Designing a minibinder against a MarR family transcriptional regulator

The target is a MarR family transcriptional regulator from Eubacteriales. Its binding site is mostly helical, with hydrophobic surfaces from both ends of the chain alongside polar and charged residues.

Target sequence: MKDVLGAFNQLQKAYRKYCYQAVAPLGIKMSEMLCVLYLYNFPDEDTAHAIAQYSQLSAGMVSKSLESLREAGYICSQKDEQDNRIYHLHLTEKAQELVKRLRVAQSYFISEVAQGISGEEFRQVAEVAERMLENLAEHPQLGEGARSKEE

The starting binder has 78 residues in three helices: SDIYELVIVIKIILIIALGFYYLKFNKDLSEEEKEDKIIKAFNIAQKLFNSAQKLQKGEGDEKEIRKLVRKAKKTLGI

Here is the predicted structure of the unmutated complex.
Amino acid sequence: MKDVLGAFNQLQKAYRKYCYQAVAPLGIKMSEMLCVLYLYNFPDEDTAHAIAQYSQLSAGMVSKSLESLREAGYICSQKDEQDNRIYHLHLTEKAQELVKRLRVAQSYFISEVAQGISGEEFRQVAEVAERMLENLAEHPQLGEGARSKEE
Amino acid sequence: SDIYELVIVIKIILIIALGFYYLKFNKDLSEEEKEDKIIKAFNIAQKLFNSAQKLQKGEGDEKEIRKLVRKAKKTLGI
């Protein structure tokens, strides 16, 4: 359990490192890169709140990073028409060089992680995971058993 | 509980494996579309990871987890 979550955390760190190295020569900080990367990957979820939830940055750090990006001309904001406490964020044309570098970094990361692993191997892992979930669903009392208290 | 955390871990594994499967096997998508799906699935797995840590501390929200799983399925086309 703990080792799998730790391995996922290390995979996420590697992903962010690949992306950061691609844009650091342009003077972009890690926190700013995470905001741009998020807006690029999820344009439909374009608020500071959404960025904070996905990036694991504090709300204050997100706000500071977005202001820095806005001042540099990489993003712009627009108030929501129904709730003026909400700002929608968009990457500008100036951000296109950042986006291009991030796309290359993402492709390289994907290729490195999948190197030497066949699509059939990934399918088999997914099939095993589905079967494990089915087994647990048939025995829900295992998940709610007498060992539930943790104090 | 430990069993619920195990379920979340298994779902994270499933989401990641399906994302990489889309890279290798889905002939209906461009390489850009495949990469988008993998990255979105990876970010959803990150949110599930955060939820698992909250549950370990007794602060979890099962509704949020079900919403994330639904979003992952939509992203991957399943």

Every structure and binding effect described here is a model prediction, and none is an experimental finding. Each design is made from, and compared with, the best one so far, called the incumbent. Its mutations carry forward only if it takes the incumbent's place.

1. Binder E35 hydrogen-bonds to target S107 and rests against I110, while binder Q46 contacts target F8 and Q12. What do E35K and Q46T do together? They make no appreciable predicted difference, so the starting design remains the incumbent. K35 touches only S107 and T46 only Q12, but new hydrogen bonds elsewhere, including one from binder N43 to target N41, may compensate.

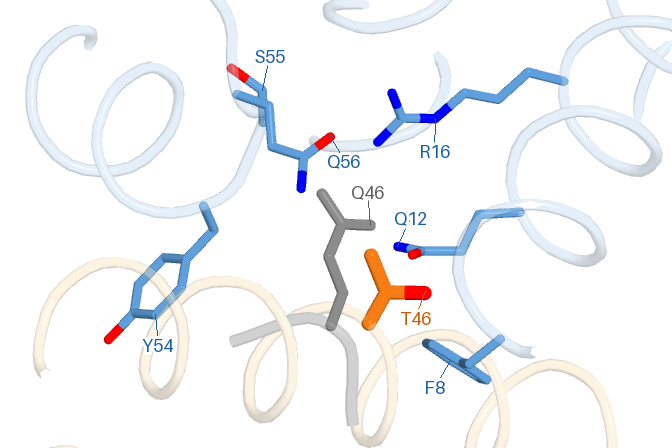
Binder Q46T near target F8, Q12 and Y54, with the old side chain in gray, the new one in orange and target residues in blue. Only one of the repeated predictions is pictured each time, with dashes for its possible hydrogen bonds; the discussion ignores those that don't recur across predictions.

2. Binder F20 lies against target I110, V113, A114 and F122, and binder Q46 against target F8 and Q12. How does a design with F20Y and Q46F fare? It outperforms the incumbent in silico, and both mutations carry forward. Y20 gives up V113 but hydrogen-bonds to the backbone of I110, while F46 spans target F8, L11, Q12 and Y15. Either the added hydroxyl or the new ring on a largely hydrophobic patch could be responsible.

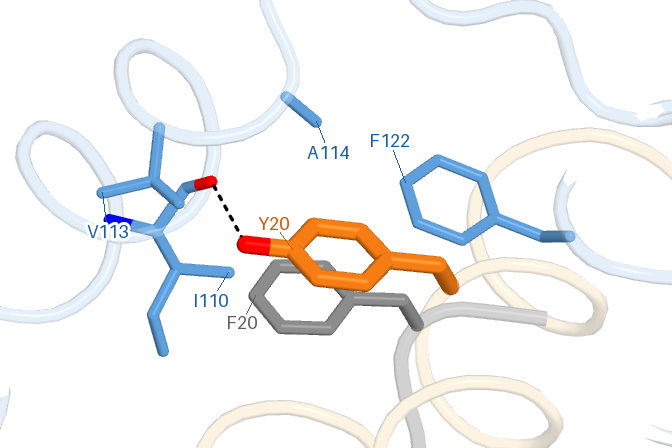
Binder F20Y among target I110, V113, A114 and F122.

3. What follows from A17L and K71I, given that binder A17 sits against target F122, V125 and A126 and binder K71 forms a salt bridge with target D44? The result is a large predicted loss. L17 retains only F122, I71 has no lasting target contact, and binder Y20 loses its hydrogen bond. Crowding by leucine and removal of the charge pair are both plausible causes.

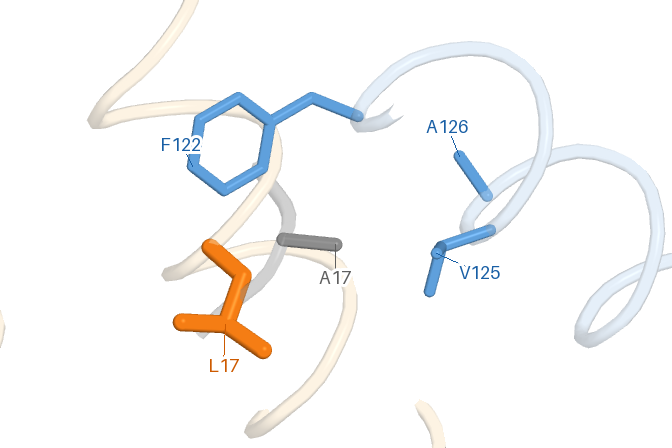
Binder A17L beside target F122, V125 and A126.

4. Binder F49, in the second helix, covers target L5, F8 and N9. What is the effect of F49L? The design is about level with the incumbent in silico and is not kept. L49 still meets F8 and N9 and trades L5 for target Q12, which suggests that an aliphatic side chain can stand in for this ring.

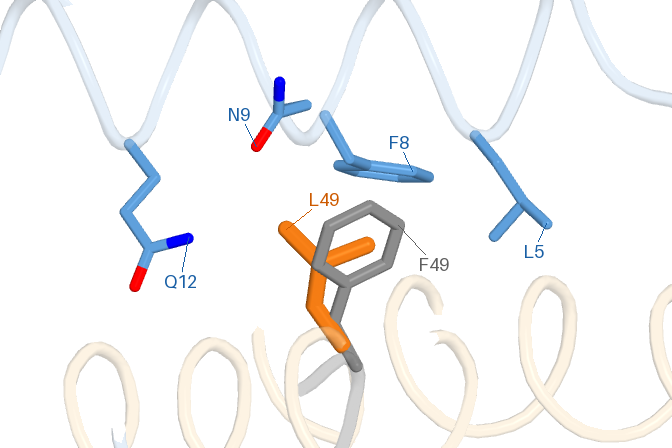
Binder F49L with target L5, F8, N9 and Q12.

5. In the first helix, binder I12 also touches target F8. How does I12Y compare? It underperforms in silico. Y12 still reaches F8, but binder Y20 and K24 lose their hydrogen bonds to the target backbone at I110 and I117. The bulkier side chain may shift the helix enough to disturb contacts farther along it.

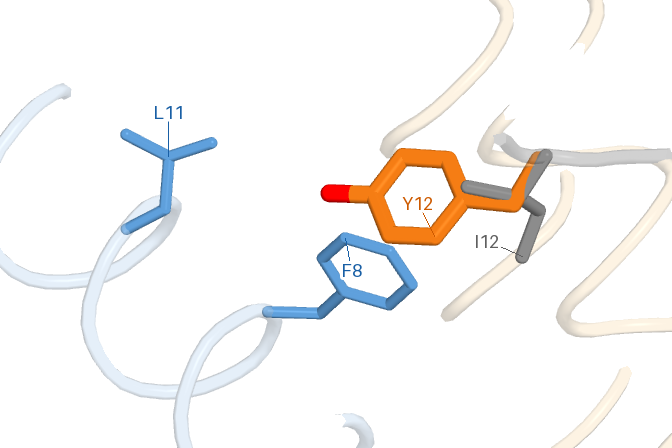
Binder I12Y near target F8 and L11.

6. Binder L18 leans on target A126, and binder I44 on target F42. What happens with L18N and I44T? Predicted binding is essentially unchanged, and the incumbent stays. Both polar replacements only graze their partners, while contacts elsewhere rearrange. The two original hydrophobic contacts may contribute little, or the rearrangement may make up for them.

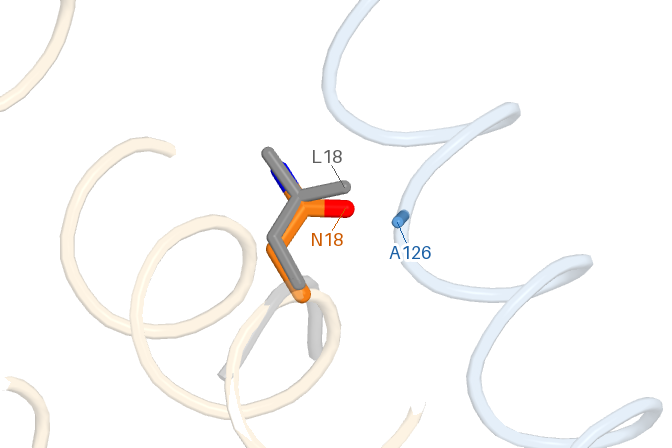
Binder L18N next to target A126.

7. Where do F25Y and D36E leave the design, when binder F25 contacts target G119 and binder D36 forms a salt bridge with target R103? They leave it roughly tied in silico, and neither is retained. Y25 keeps the G119 contact, whereas E36 has no consistent partner. The bridge may be dispensable because binder E35 also pairs with R103.

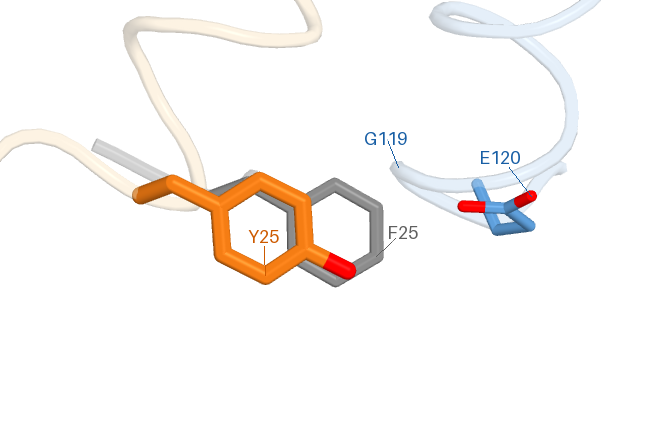
Binder F25Y beside target G119 and E120.

8. Binder E64 and I65, in the third helix, have no persistent contact with the target. What comes of E64V with I65A? The pair brings a predicted loss. V64 merely brushes target Y54, A65 has no regular partner, and binder K24 loses its hydrogen bond to target I117. Direct contacts do not explain the result, though the mutations might alter the binder's own packing.

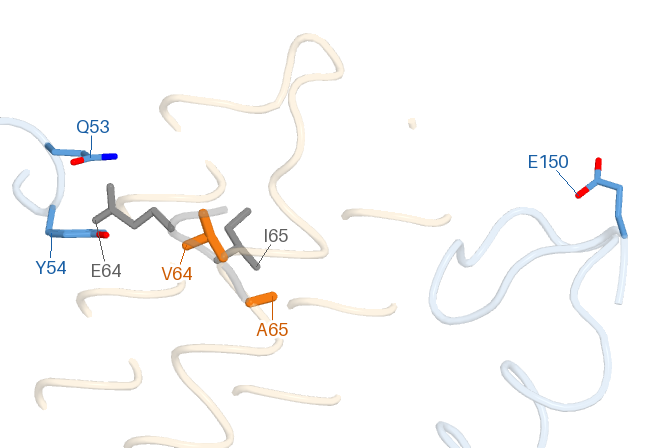
Binder E64V and I65A with target Q53, Y54 and E150.

9. Binder N43 hydrogen-bonds to target Y15, N41 and Q106, and binder F46 lies across target F8, L11, Q12 and Y15. How do N43I and F46L perform? The design underperforms by a wide margin in silico, and its placement on the target is too uncertain to describe contacts. An isoleucine side chain cannot make those hydrogen bonds, and leucine offers less surface than phenylalanine, so either could contribute.

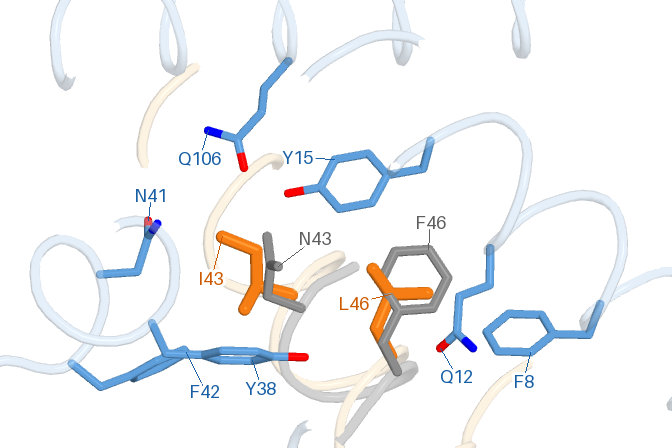
Binder N43I and F46L amid target F8, Q12, Y15, N41 and Q106.

10. N43R replaces the same hydrogen-bonding asparagine, and V69A shortens a third-helix binder residue with no sustained target contact. What is the outcome? A large predicted loss follows, again without a reliable bound arrangement. Both designs that replace N43 fare badly, suggesting that the position needs a compact polar group, but each includes a second mutation that could share the blame.

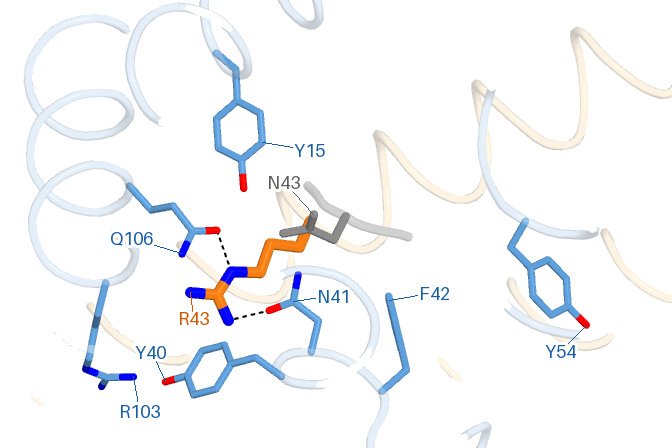
Binder N43R near target Y15, N41, F42 and Q106.

11. Binder A17 faces target F122, V125 and A126. Binder K47 forms a salt bridge with target E45, hydrogen-bonds to target Y38 and touches target F42 and Y54. What do A17V and K47Q yield? Together they underperform the incumbent in silico. V17 loses V125, and Q47 stays against F42 and Y54 without either polar interaction. Added bulk at 17, lost charge at 47, or both may account for this.

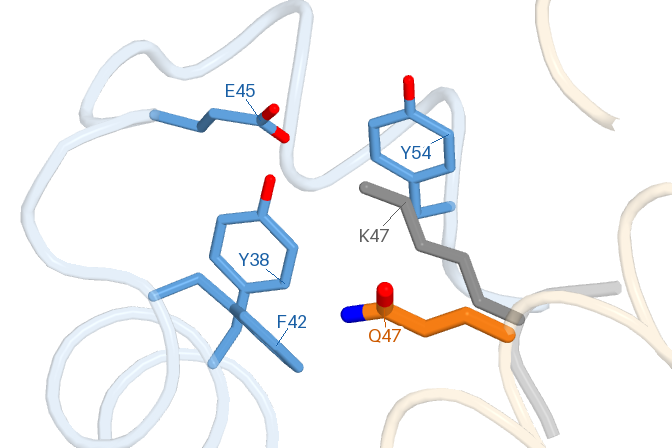
Binder K47Q among target Y38, F42, E45 and Y54.

12. What does A17L do alone, replacing the binder alanine that meets target F122, V125 and A126? It produces a predicted loss. L17 misses A126, and binder Y20 and K24 lose their hydrogen bonds to the target backbone. Every larger residue tried here coincides with loss of the Y20 bond, so alanine probably lets the helices sit close. The greater loss in design 3 suggests that K71I adds its own cost.

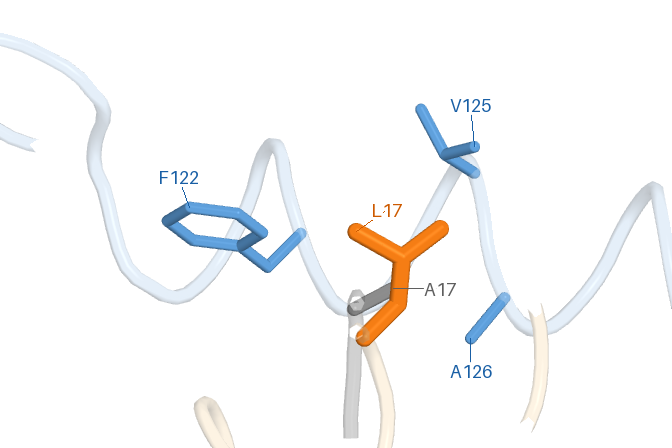
Binder A17L facing target F122, V125 and A126.

13. The ring of binder F46 contacts target F8, L11, Q12 and Y15. How does the design respond to F46A? It underperforms heavily in silico. A46 reaches only Q12, probably leaving the hydrophobic patch poorly filled. This single mutation shows that the prediction depends on the large side chain, although it does not settle how much F20Y contributes to design 2.

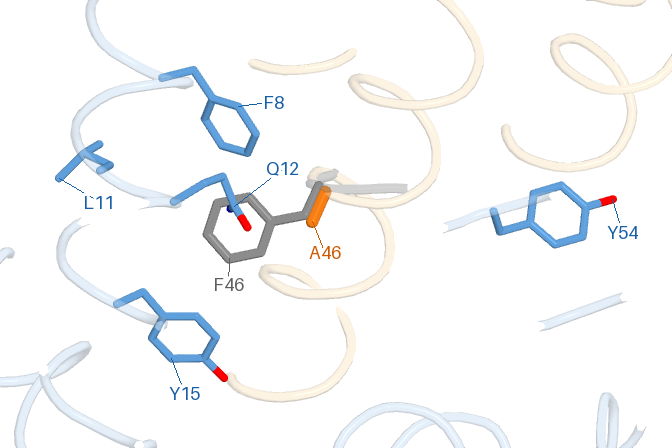
Binder F46A with target F8, L11, Q12 and Y15.

14. Binder S51, in the second helix, has no regular target partner. What does S51Q change? It gives a predicted gain, and this design becomes the incumbent. Q51 has no stable target contact either, while binder N50 and K54 stop packing against target Q56 and Q53, respectively. The contacts leave the gain unexplained; glutamine's greater preference for helices is one possibility.

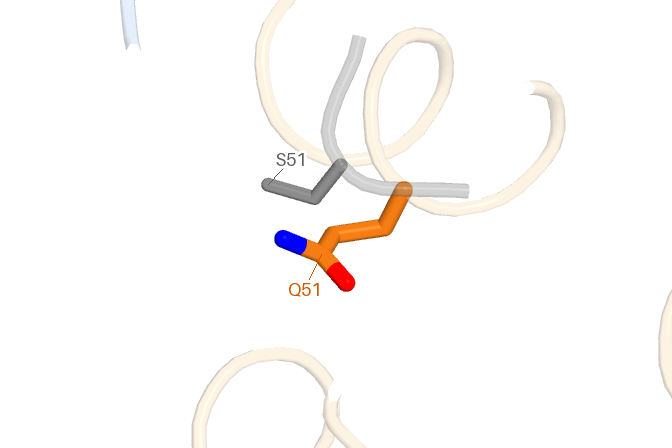
Binder S51Q, with no target residue close enough to be drawn.

15. Binder Y4 makes no lasting target contact, and binder K67 forms a salt bridge with target E45. How do Y4K and K67R fare? The design outperforms the incumbent in silico and replaces it. K4 likewise lacks a partner, and R67 keeps the bridge. Elsewhere, binder Q51 gains a hydrogen bond to target Y54, and binder E64 no longer sits close to the like-charged E45. Reduced repulsion and the new bond may help, but neither mutation can be credited alone.

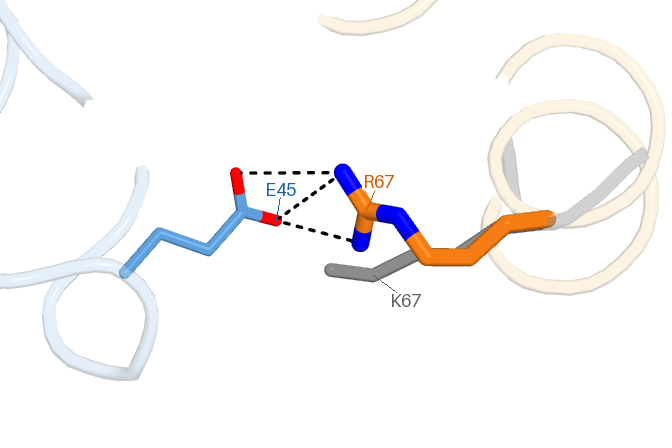
Binder K67R beside target E45.

16. Binder I38 rests on target I110, and binder N50 on target Y54. What results from I38M and N50Y? There is no clear predicted gain or loss, so the incumbent stands. M38 and Y50 keep the same partners, which may explain the tolerance, even though binder K24 and E35 lose hydrogen bonds to target I117 and S107.

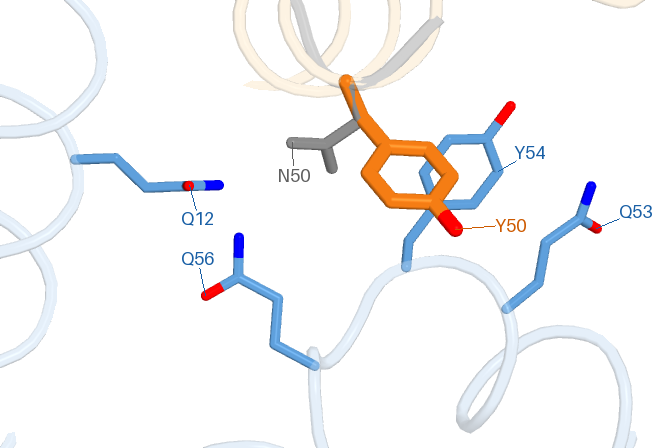
Binder N50Y near target Q12, Q53, Y54 and Q56.

The best design overall is design 15, which carries Y4K, F20Y, Q46F, S51Q and K67R. It far outperforms the starting binder in silico, and its interface is predicted with confidence.

Final sequence: SDIKELVIVIKIILIIALGYYYLKFNKDLSEEEKEDKIIKAFNIAFKLFNQAQKLQKGEGDEKEIRRLVRKAKKTLGI

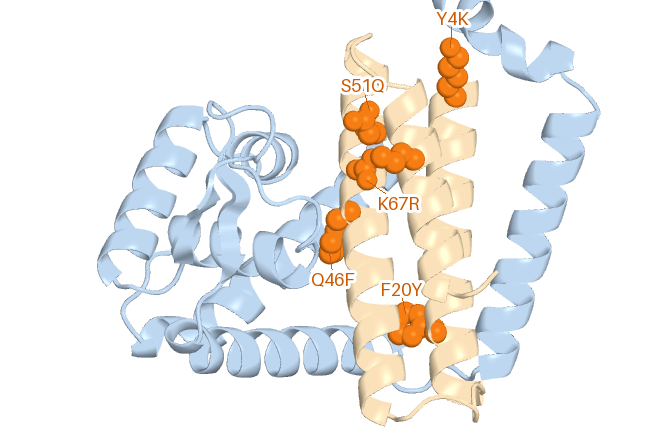
The final complex, with the target in pale blue, the binder in pale orange and side chains that differ from the start as orange spheres.

Against this target, the predictions favor a large hydrophobic ring at binder position 46, facing target L11, Q12 and Y15, and a small alanine at position 17, facing target F122, V125 and A126. Single mutations support both preferences, as well as isoleucine over tyrosine at binder position 12, beside target F8, and glutamine over serine at binder position 51.

On the less direct evidence of paired mutations, they also favor binder Y20 bonding to the backbone of target I110, and binder N43 bonding to target Y15, N41 and Q106. Positive side chains at binder positions 47, 67 and 71 appear to suit the target's acidic D44 and E45.

Binder positions 18, 25, 35, 36, 38, 44, 49 and 50 tolerate the replacements tried. The predictions argue against adding bulk at 12 or 17 or trimming the ring at 46, and, more tentatively, against replacing N43, removing the charge at 47 or 71, or combining E64V with I65A.